# Side-chain edits in a nanobody designed against FlbT

The target was the flagellar biosynthesis repressor FlbT from *Hyphomicrobium*.

Target sequence: MSVATRVTLRPGERVFINGAVLAWDGRGSFDILNDVPYLLEHEILHAQQTVTPLRQLYYILQTMVLEPDGMETTREIFTQTMDALSGAFSNAEILAGLAAIRWQVAEGAVFPALKMLRTLVPIEDQILGRNKHAELRIVEAG

Starting nanobody, numbered sequentially like the target: QVQLVESGGGLVQAGGSLRLSCAASGSIADAFLVGWYRQAPGKQRELVAAIFISGLTLYADSVKGRFTLSRDNAKNTVYLQMNSLKPEDTAVYYCNVWDGRRYWGQGTQVTVSS

Here is the predicted structure of the unmutated complex.
Amino acid sequence: MSVATRVTLRPGERVFINGAVLAWDGRGSFDILNDVPYLLEHEILHAQQTVTPLRQLYYILQTMVLEPDGMETTREIFTQTMDALSGAFSNAEILAGLAAIRWQVAEGAVFPALKMLRTLVPIEDQILGRNKHAELRIVEAG
Amino acid sequence: QVQLVESGGGLVQAGGSLRLSCAASGSIADAFLVGWYRQAPGKQRELVAAIFISGLTLYADSVKGRFTLSRDNAKNTVYLQMNSLKPEDTAVYYCNVWDGRRYWGQGTQVTVSS
Repeated sequence: MSVATRVTLRPGERVFINGAVLAWDGRGSFDILNDVPYLLEHEILHAQQTVTPLRQLYYILQTMVLEPDGMETTREIFTQTMDALSGAFSNAEILAGLAAIRWQVAEGAVFPALKMLRTLVPIEDQILGRNKHAELRIVEAG
Repeated sequence: QVQLVESGGGLVQAGGSLRLSCAASGSIADAFLVGWYRQAPGKQRELVAAIFISGLTLYADSVKGRFTLSRDNAKNTVYLQMNSLKPEDTAVYYCNVWDGRRYWGQGTQVTVSS
């Protein structure tokens, strides 16, 4: 028996489960009693937010979770994107994570792959200088 | 709903060129990905070329160096310039737009004679 997963929703938040979109008009929680992929609305990346390579990969993986009936055409984009990304990074942690993600997707474990990718995005942000807390403030004198 | 209309297909001799166009009924500027797939008789539909909203462009290995994908957001049009065509390029070519949902055109036939 799989361990139950407790999902706690923000007010008005939708849940995307296995192709279904659930809307709940209150506050609260519910348990998912089996292993299924899901995304909370706040975990959904929009196309305009795909401004870094790993965020592009995130969007591809989330589509595999949200729309599994398009999997074949999405998988082809995934494979070519992964090939491009593996050549673009030198950071060892990102490369190891990408290798794990490739293997997980090949085994059909897309939801674990998506969760792994979330841990890599902050590392990418540090490499690209996107850390909001460390961002230099430009002097505002005209 | 976005409607996609392909044009520019036809019969061409090996070594020749064609330019495919895909006119979209709505804006494609914010689409995550636009591109072209193709399907030959008895084969699976395969990616030919795609361009992400970021500007990253992907090409199938079989077409690299011969095909060029471009887009004109002001005209809501995607182009595929196909040079040095081979009989193996014979297929129905489909335009694809991915903006949270996938939209497909009806397809345009490309036939390359030997």

All structures and binding outcomes were computational predictions rather than measurements.

## Asp30→Arg, Leu33→Phe and Arg102→Leu

These edits were a large step backward in predicted binding from the parent sequence (the best design so far, initially the starting nanobody). In the parent, Asp30 hydrogen-bonded to target Gln48, Leu33 lay against target Ile77, and Arg102 hydrogen-bonded to target Thr73 and Thr74. Leucine cannot supply such side-chain bonds, but the variant could not be placed reliably, and no single edit could be blamed.

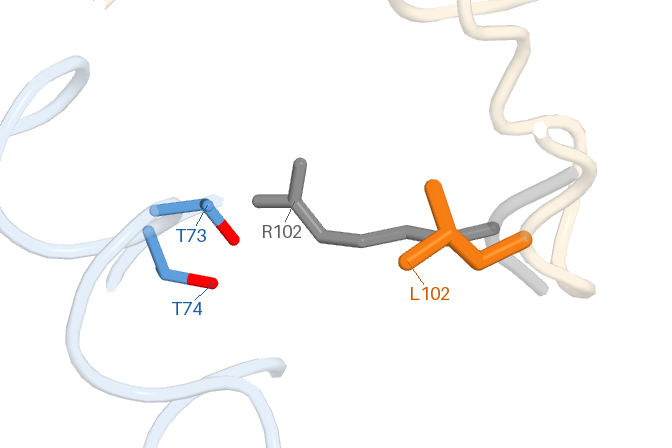
Arg102→Leu overlaid on the parent pose near target Thr73 and Thr74, with the old side chain gray, the new one orange and target residues blue. Dashes in these pictures mark polar contacts in a single prediction; the text follows the consensus of the predictions, so the two can differ.

## Phe32→Leu, Leu56→Tyr and Tyr59→Asp

This variant was predicted to bind far worse than its parent. The binder's Phe32 in CDR1 had nestled among target Thr50, Gln56, Tyr59 and Ile60, whereas its Leu56 and Tyr59 were peripheral. Shrinking the well-packed ring was a plausible cause, although no dependable pose emerged.

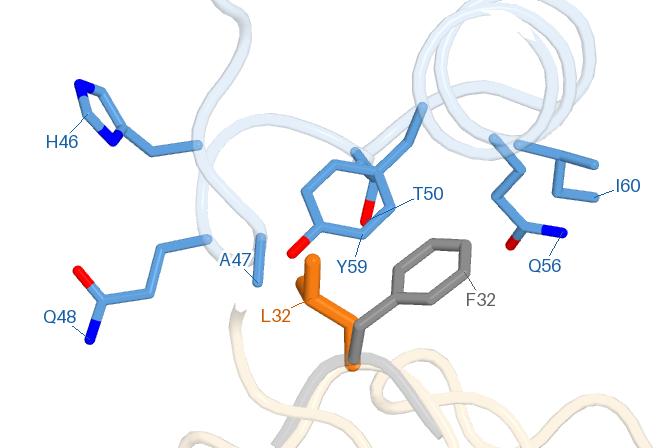
Phe32→Leu overlaid on the parent pose near target Thr50, Gln56, Tyr59 and Ile60.

## Arg102→Tyr

Under this CDR3 edit, the modelled interface became weaker. The variant's placement was uncertain, but a rigid ring may be unable to present its hydroxyl where flexible arginine had reached target Thr73 and Thr74.

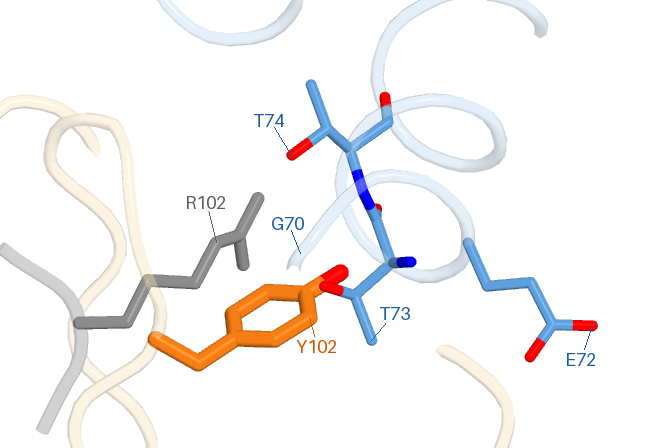
Arg102→Tyr overlaid on the parent pose near target Thr73 and Thr74.

## Leu58→Tyr

In terms of predicted binding, this CDR2 edit was a major setback. Leu58 had rested against Gln80 on a target helix. The variant found no convincing binding position, perhaps because the larger ring crowded that surface.

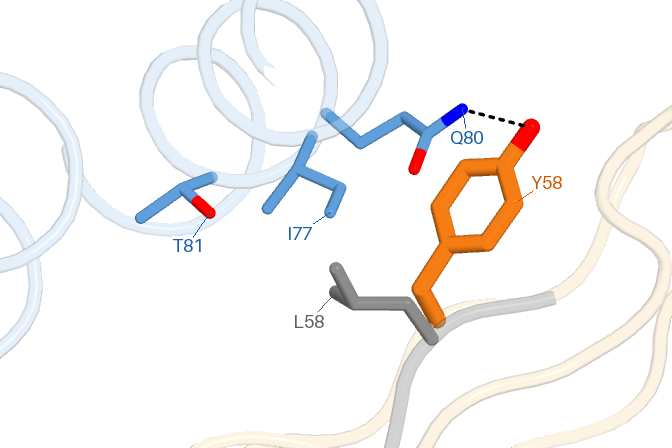
Leu58→Tyr beside target Ile77, Gln80 and Thr81.

## Arg102→Gln

This variant's computed binding was better than the parent's. Glutamine retained the hydrogen bonds to target Thr73 and Thr74, and the binder's Arg101 gained contact with target Glu67. A compact, neutral amide apparently suited these hydroxyl-bearing residues better than arginine or tyrosine. The edit was carried forward.

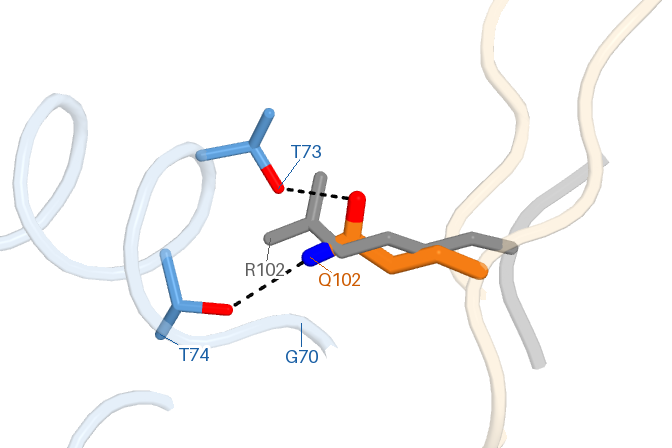
Arg102→Gln beside target Gly70, Thr73 and Thr74.

## Trp98→Leu

With this CDR3 edit, the predicted interface became much stronger. Tryptophan had touched target Tyr59, Ile60, Thr63, Thr74 and Ile77; leucine kept only Tyr59 and Thr63. The binder's Leu47 and Arg101 lost packing against target Ile77 and Glu67, respectively. However, its Gln102 gained backbone-mediated hydrogen bonds with target Glu67 and Gly70, suggesting that a smaller hydrophobic residue let the loop settle more favorably. This variant became the parent.

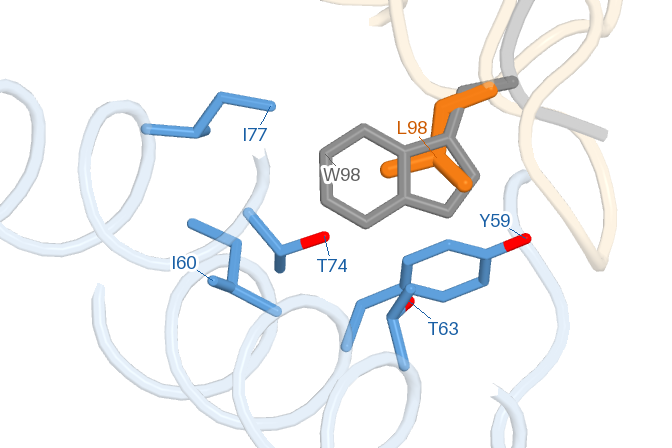
Trp98→Leu beside target Tyr59, Ile60, Thr63, Thr74 and Ile77.

## Asp30→Ser, Leu56→Arg and Gly100→Glu

This combination was a large loss in modelled binding. The binder's Asp30 and Leu56 had only grazed the target, while its Gly100 backbone hydrogen-bonded to target Tyr59. Replacing glycine may have restricted the loop, but the pose was unresolved and the edits' effects were inseparable.

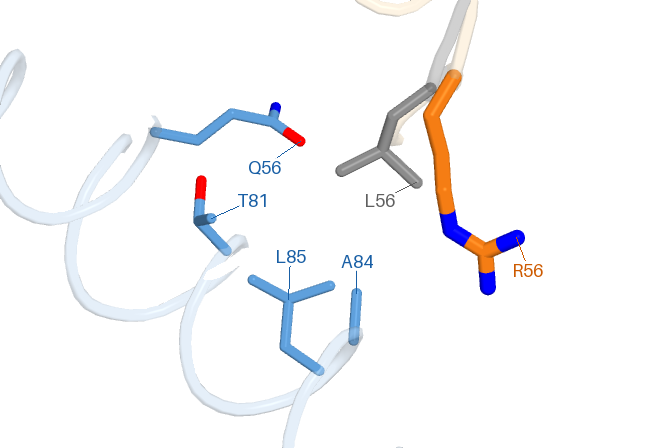
Leu56→Arg overlaid on the parent pose near target Gln56, Thr81, Ala84 and Leu85.

## Phe32→Tyr, Tyr59→Trp and Leu98→Arg

Binding of this variant was predicted to be much poorer. The binder's Tyr32 kept target Tyr59 but lost Thr50, Gln56 and Ile60, and its Trp59 remained marginal. Arg98 traded packing on target Tyr59 and Thr63 for hydrogen bonds to Thr73 and Thr74. The binder's Phe52, Ile53 and Gln102 also lost contacts, though Leu47 regained target Ile77. The new polar bonds apparently could not offset the lost packing.

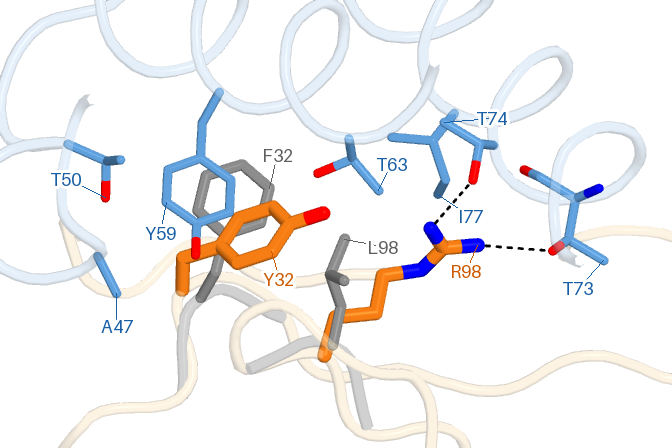
Phe32→Tyr and Leu98→Arg beside target Thr50, Tyr59, Thr63, Thr73 and Thr74.

## Phe52→Pro

This edit greatly weakened the computed interface. Phe52 had leaned on target Ile77, and the variant had no well-defined pose. Proline offers little hydrophobic reach and constrains the backbone, which may have distorted CDR2.

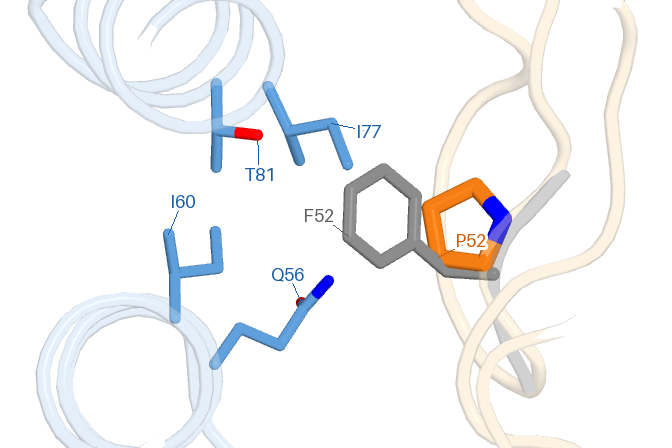
Phe52→Pro overlaid on the parent pose near target Gln56, Ile60, Ile77 and Thr81.

## Phe32→Trp

For predicted binding, this edit was a long step backward. No trustworthy pose was obtained, but the bulkier indole probably fitted poorly among target Thr50, Gln56, Tyr59 and Ile60. Aromatic character alone seemed insufficient there.

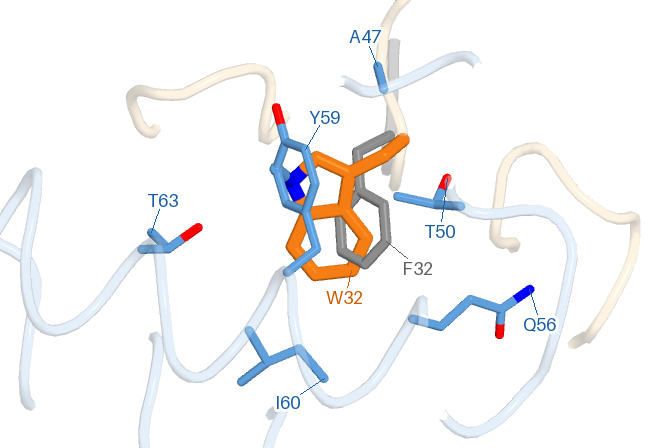
Phe32→Trp beside target Thr50, Gln56, Tyr59 and Ile60.

## Ile53→Asp, Leu56→Ile and Arg101→Lys

This variant was expected to bind far less well than its parent. Ile53 had covered target Ala47 and Gln48, whereas aspartate made no persistent contact. Lys101 lacked the salt bridge that Arg101 formed with target Glu67 in the parent, and the binder's Ile56 stayed peripheral. Its Phe52 and Leu98 also lost target Ile77 and Tyr59, respectively. Both hydrophobic and ionic losses may have contributed.

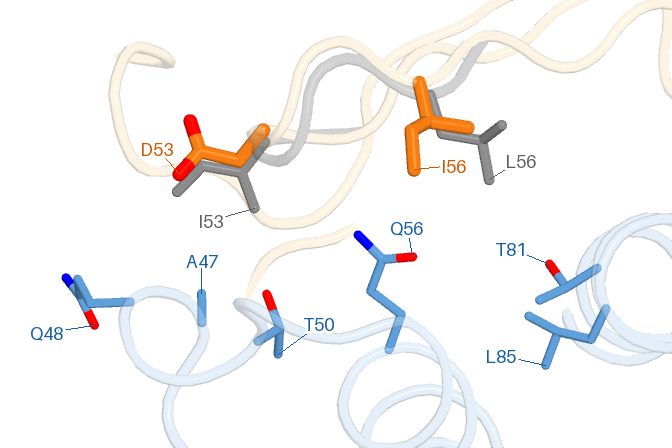
Ile53→Asp and Leu56→Ile beside target Ala47, Gln48, Gln56, Thr81 and Leu85.

## Phe32→Asp, Leu56→Lys and Tyr59→Gly

Together, these edits left the modelled interface far weaker. The binder's Leu56 and Tyr59 had made little contact, so placing a charge where Phe32 had met target Tyr59 and Ile60 was the likeliest cause. The variant's orientation was too uncertain to confirm this.

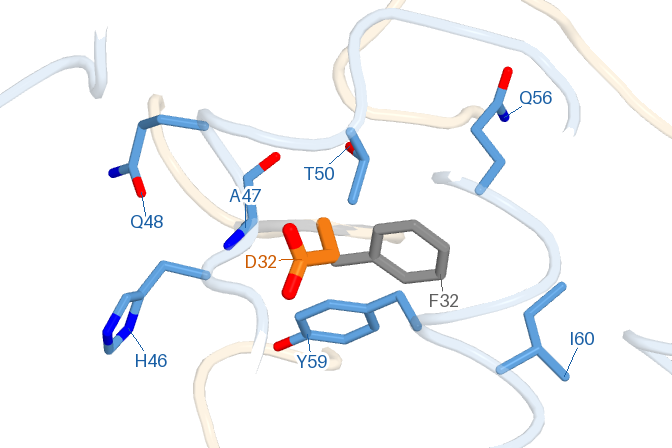
Phe32→Asp overlaid on the parent pose near target Thr50, Gln56, Tyr59 and Ile60.

## Asp30→Ser, Phe52→Leu and Tyr59→Glu

In terms of predicted binding, this combination was an improvement. Leu52 packed against target Gln56, whereas Phe52 had met Ile77. The binder's Glu59 formed a backbone hydrogen bond to target Gln80, which its tyrosine had only brushed, and Ser30 remained marginal. The binder's Leu56 now reached target Ala84 and Leu85, although Gln102 lost its bond to target Gly70. CDR2 may have seated more closely, but no edit could be credited individually. All were retained.

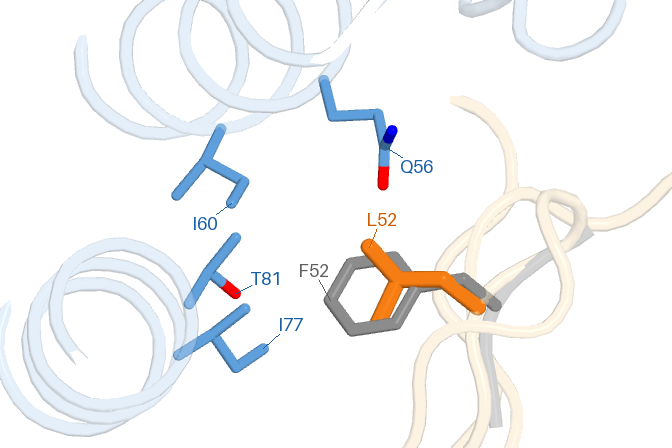
Phe52→Leu beside target Gln56, Ile60, Ile77 and Thr81.

## Ala31→Val, Ser54→His and Leu98→Ser

This variant's predicted binding fell far below the parent's. The binder's Ala31 had skimmed target Ala47, Ser54 had hydrogen-bonded to target Gln56, and Leu98 had packed against target Tyr59 and Thr63. No clear pose emerged; crowding by histidine and lost hydrophobic surface at position 98 were both possible causes.

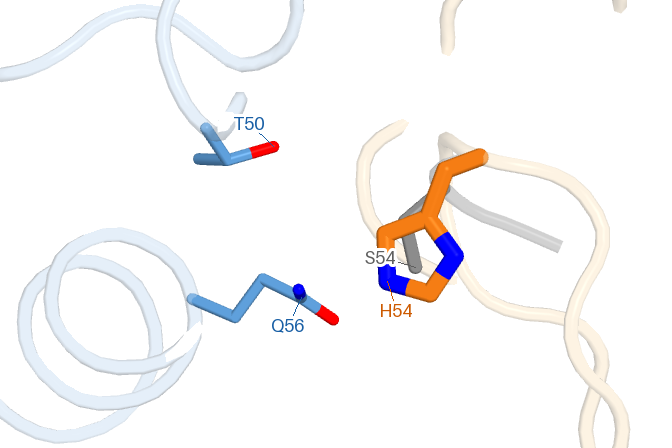
Ser54→His overlaid on the parent pose near target Thr50 and Gln56.

## Ser30→Asn

Under this edit, the computed interface was neither appreciably stronger nor weaker. Asparagine hydrogen-bonded to and lay against target Gln48, which serine had scarcely reached. Such a bond at the interface edge may merely replace one to water. The parent was kept.

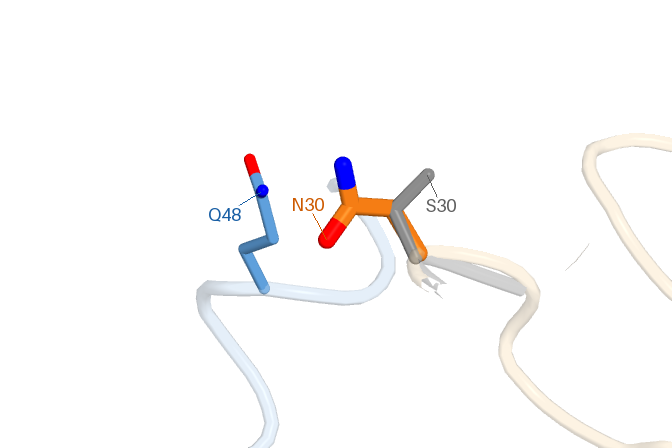
Ser30→Asn beside target Gln48.

## Phe32→Ile, Ile53→Leu and Ser54→Thr

These edits were a severe setback for predicted binding. They removed the ring beside target Tyr59 and Ile60, reshaped the side chain covering target Ala47 and Gln48, and added a methyl beside the hydroxyl bonded to target Gln56. The variant could not be positioned with confidence, hinting that shape mattered even where chemistry was broadly conserved.

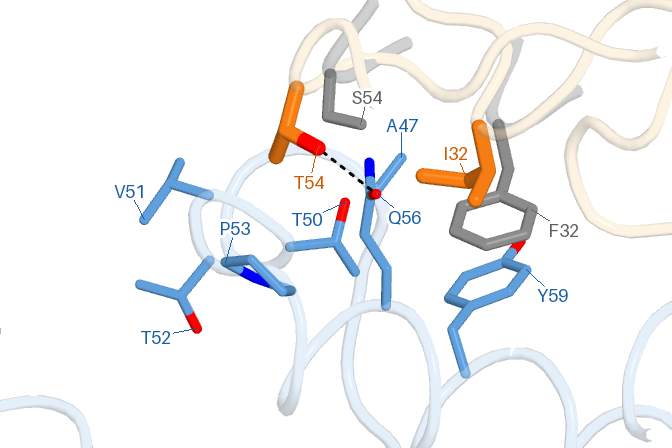
Phe32→Ile and Ser54→Thr beside target Ala47, Thr50, Gln56 and Tyr59.

## Final design and target preferences

The best design combined Asp30→Ser, Phe52→Leu, Tyr59→Glu, Trp98→Leu and Arg102→Gln. It had a confidently modelled interface and was predicted to bind far better than the starting nanobody.

Final sequence: QVQLVESGGGLVQAGGSLRLSCAASGSIASAFLVGWYRQAPGKQRELVAAILISGLTLEADSVKGRFTLSRDNAKNTVYLQMNSLKPEDTAVYYCNVLDGRQYWGQGTQVTVSS

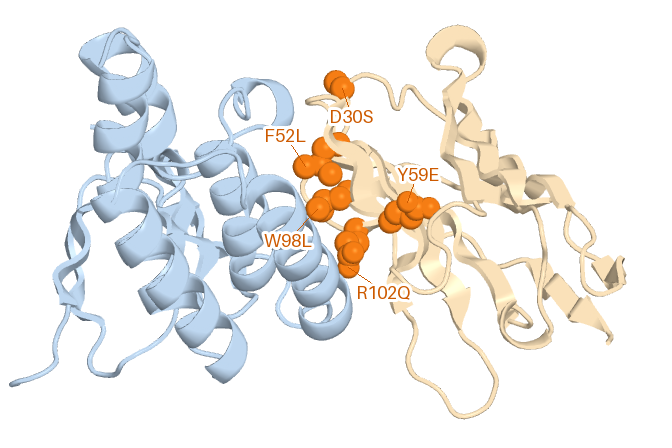
The final complex, with the target pale blue, the binder pale orange and side chains differing from the start as orange spheres.

The predictions favored closely fitted hydrophobic side chains against the target's helices: Phe32 beside target Tyr59 and Ile60, Leu98 on target Tyr59 and Thr63, and Leu58 on target Gln80 and Thr81. The binder's Leu33, Leu52, Ile53 and Leu56 extended this packing, while its framework residues Tyr37, Leu47 and Trp104 covered the stretch from target Thr73 to Gln80.

Among polar contacts, the predictions favored a neutral amide at binder position 102, near target Thr73. The best design also paired Arg101 with target Glu67 and Ser54 with target Gln56, and used the backbones of Gly100 and Glu59 to bond to target Tyr59 and Gln80, respectively. Binder position 30 accepted serine or asparagine about equally.

The predictions disfavored tryptophan at binder positions 32 and 98, tyrosine at 58 and 102, and proline at 52. Every variant that replaced Phe32 or put a polar residue at 53 or 98 also fared poorly, though mostly alongside other edits. Overall, fit appeared to matter more than added bulk or extra hydrogen bonds.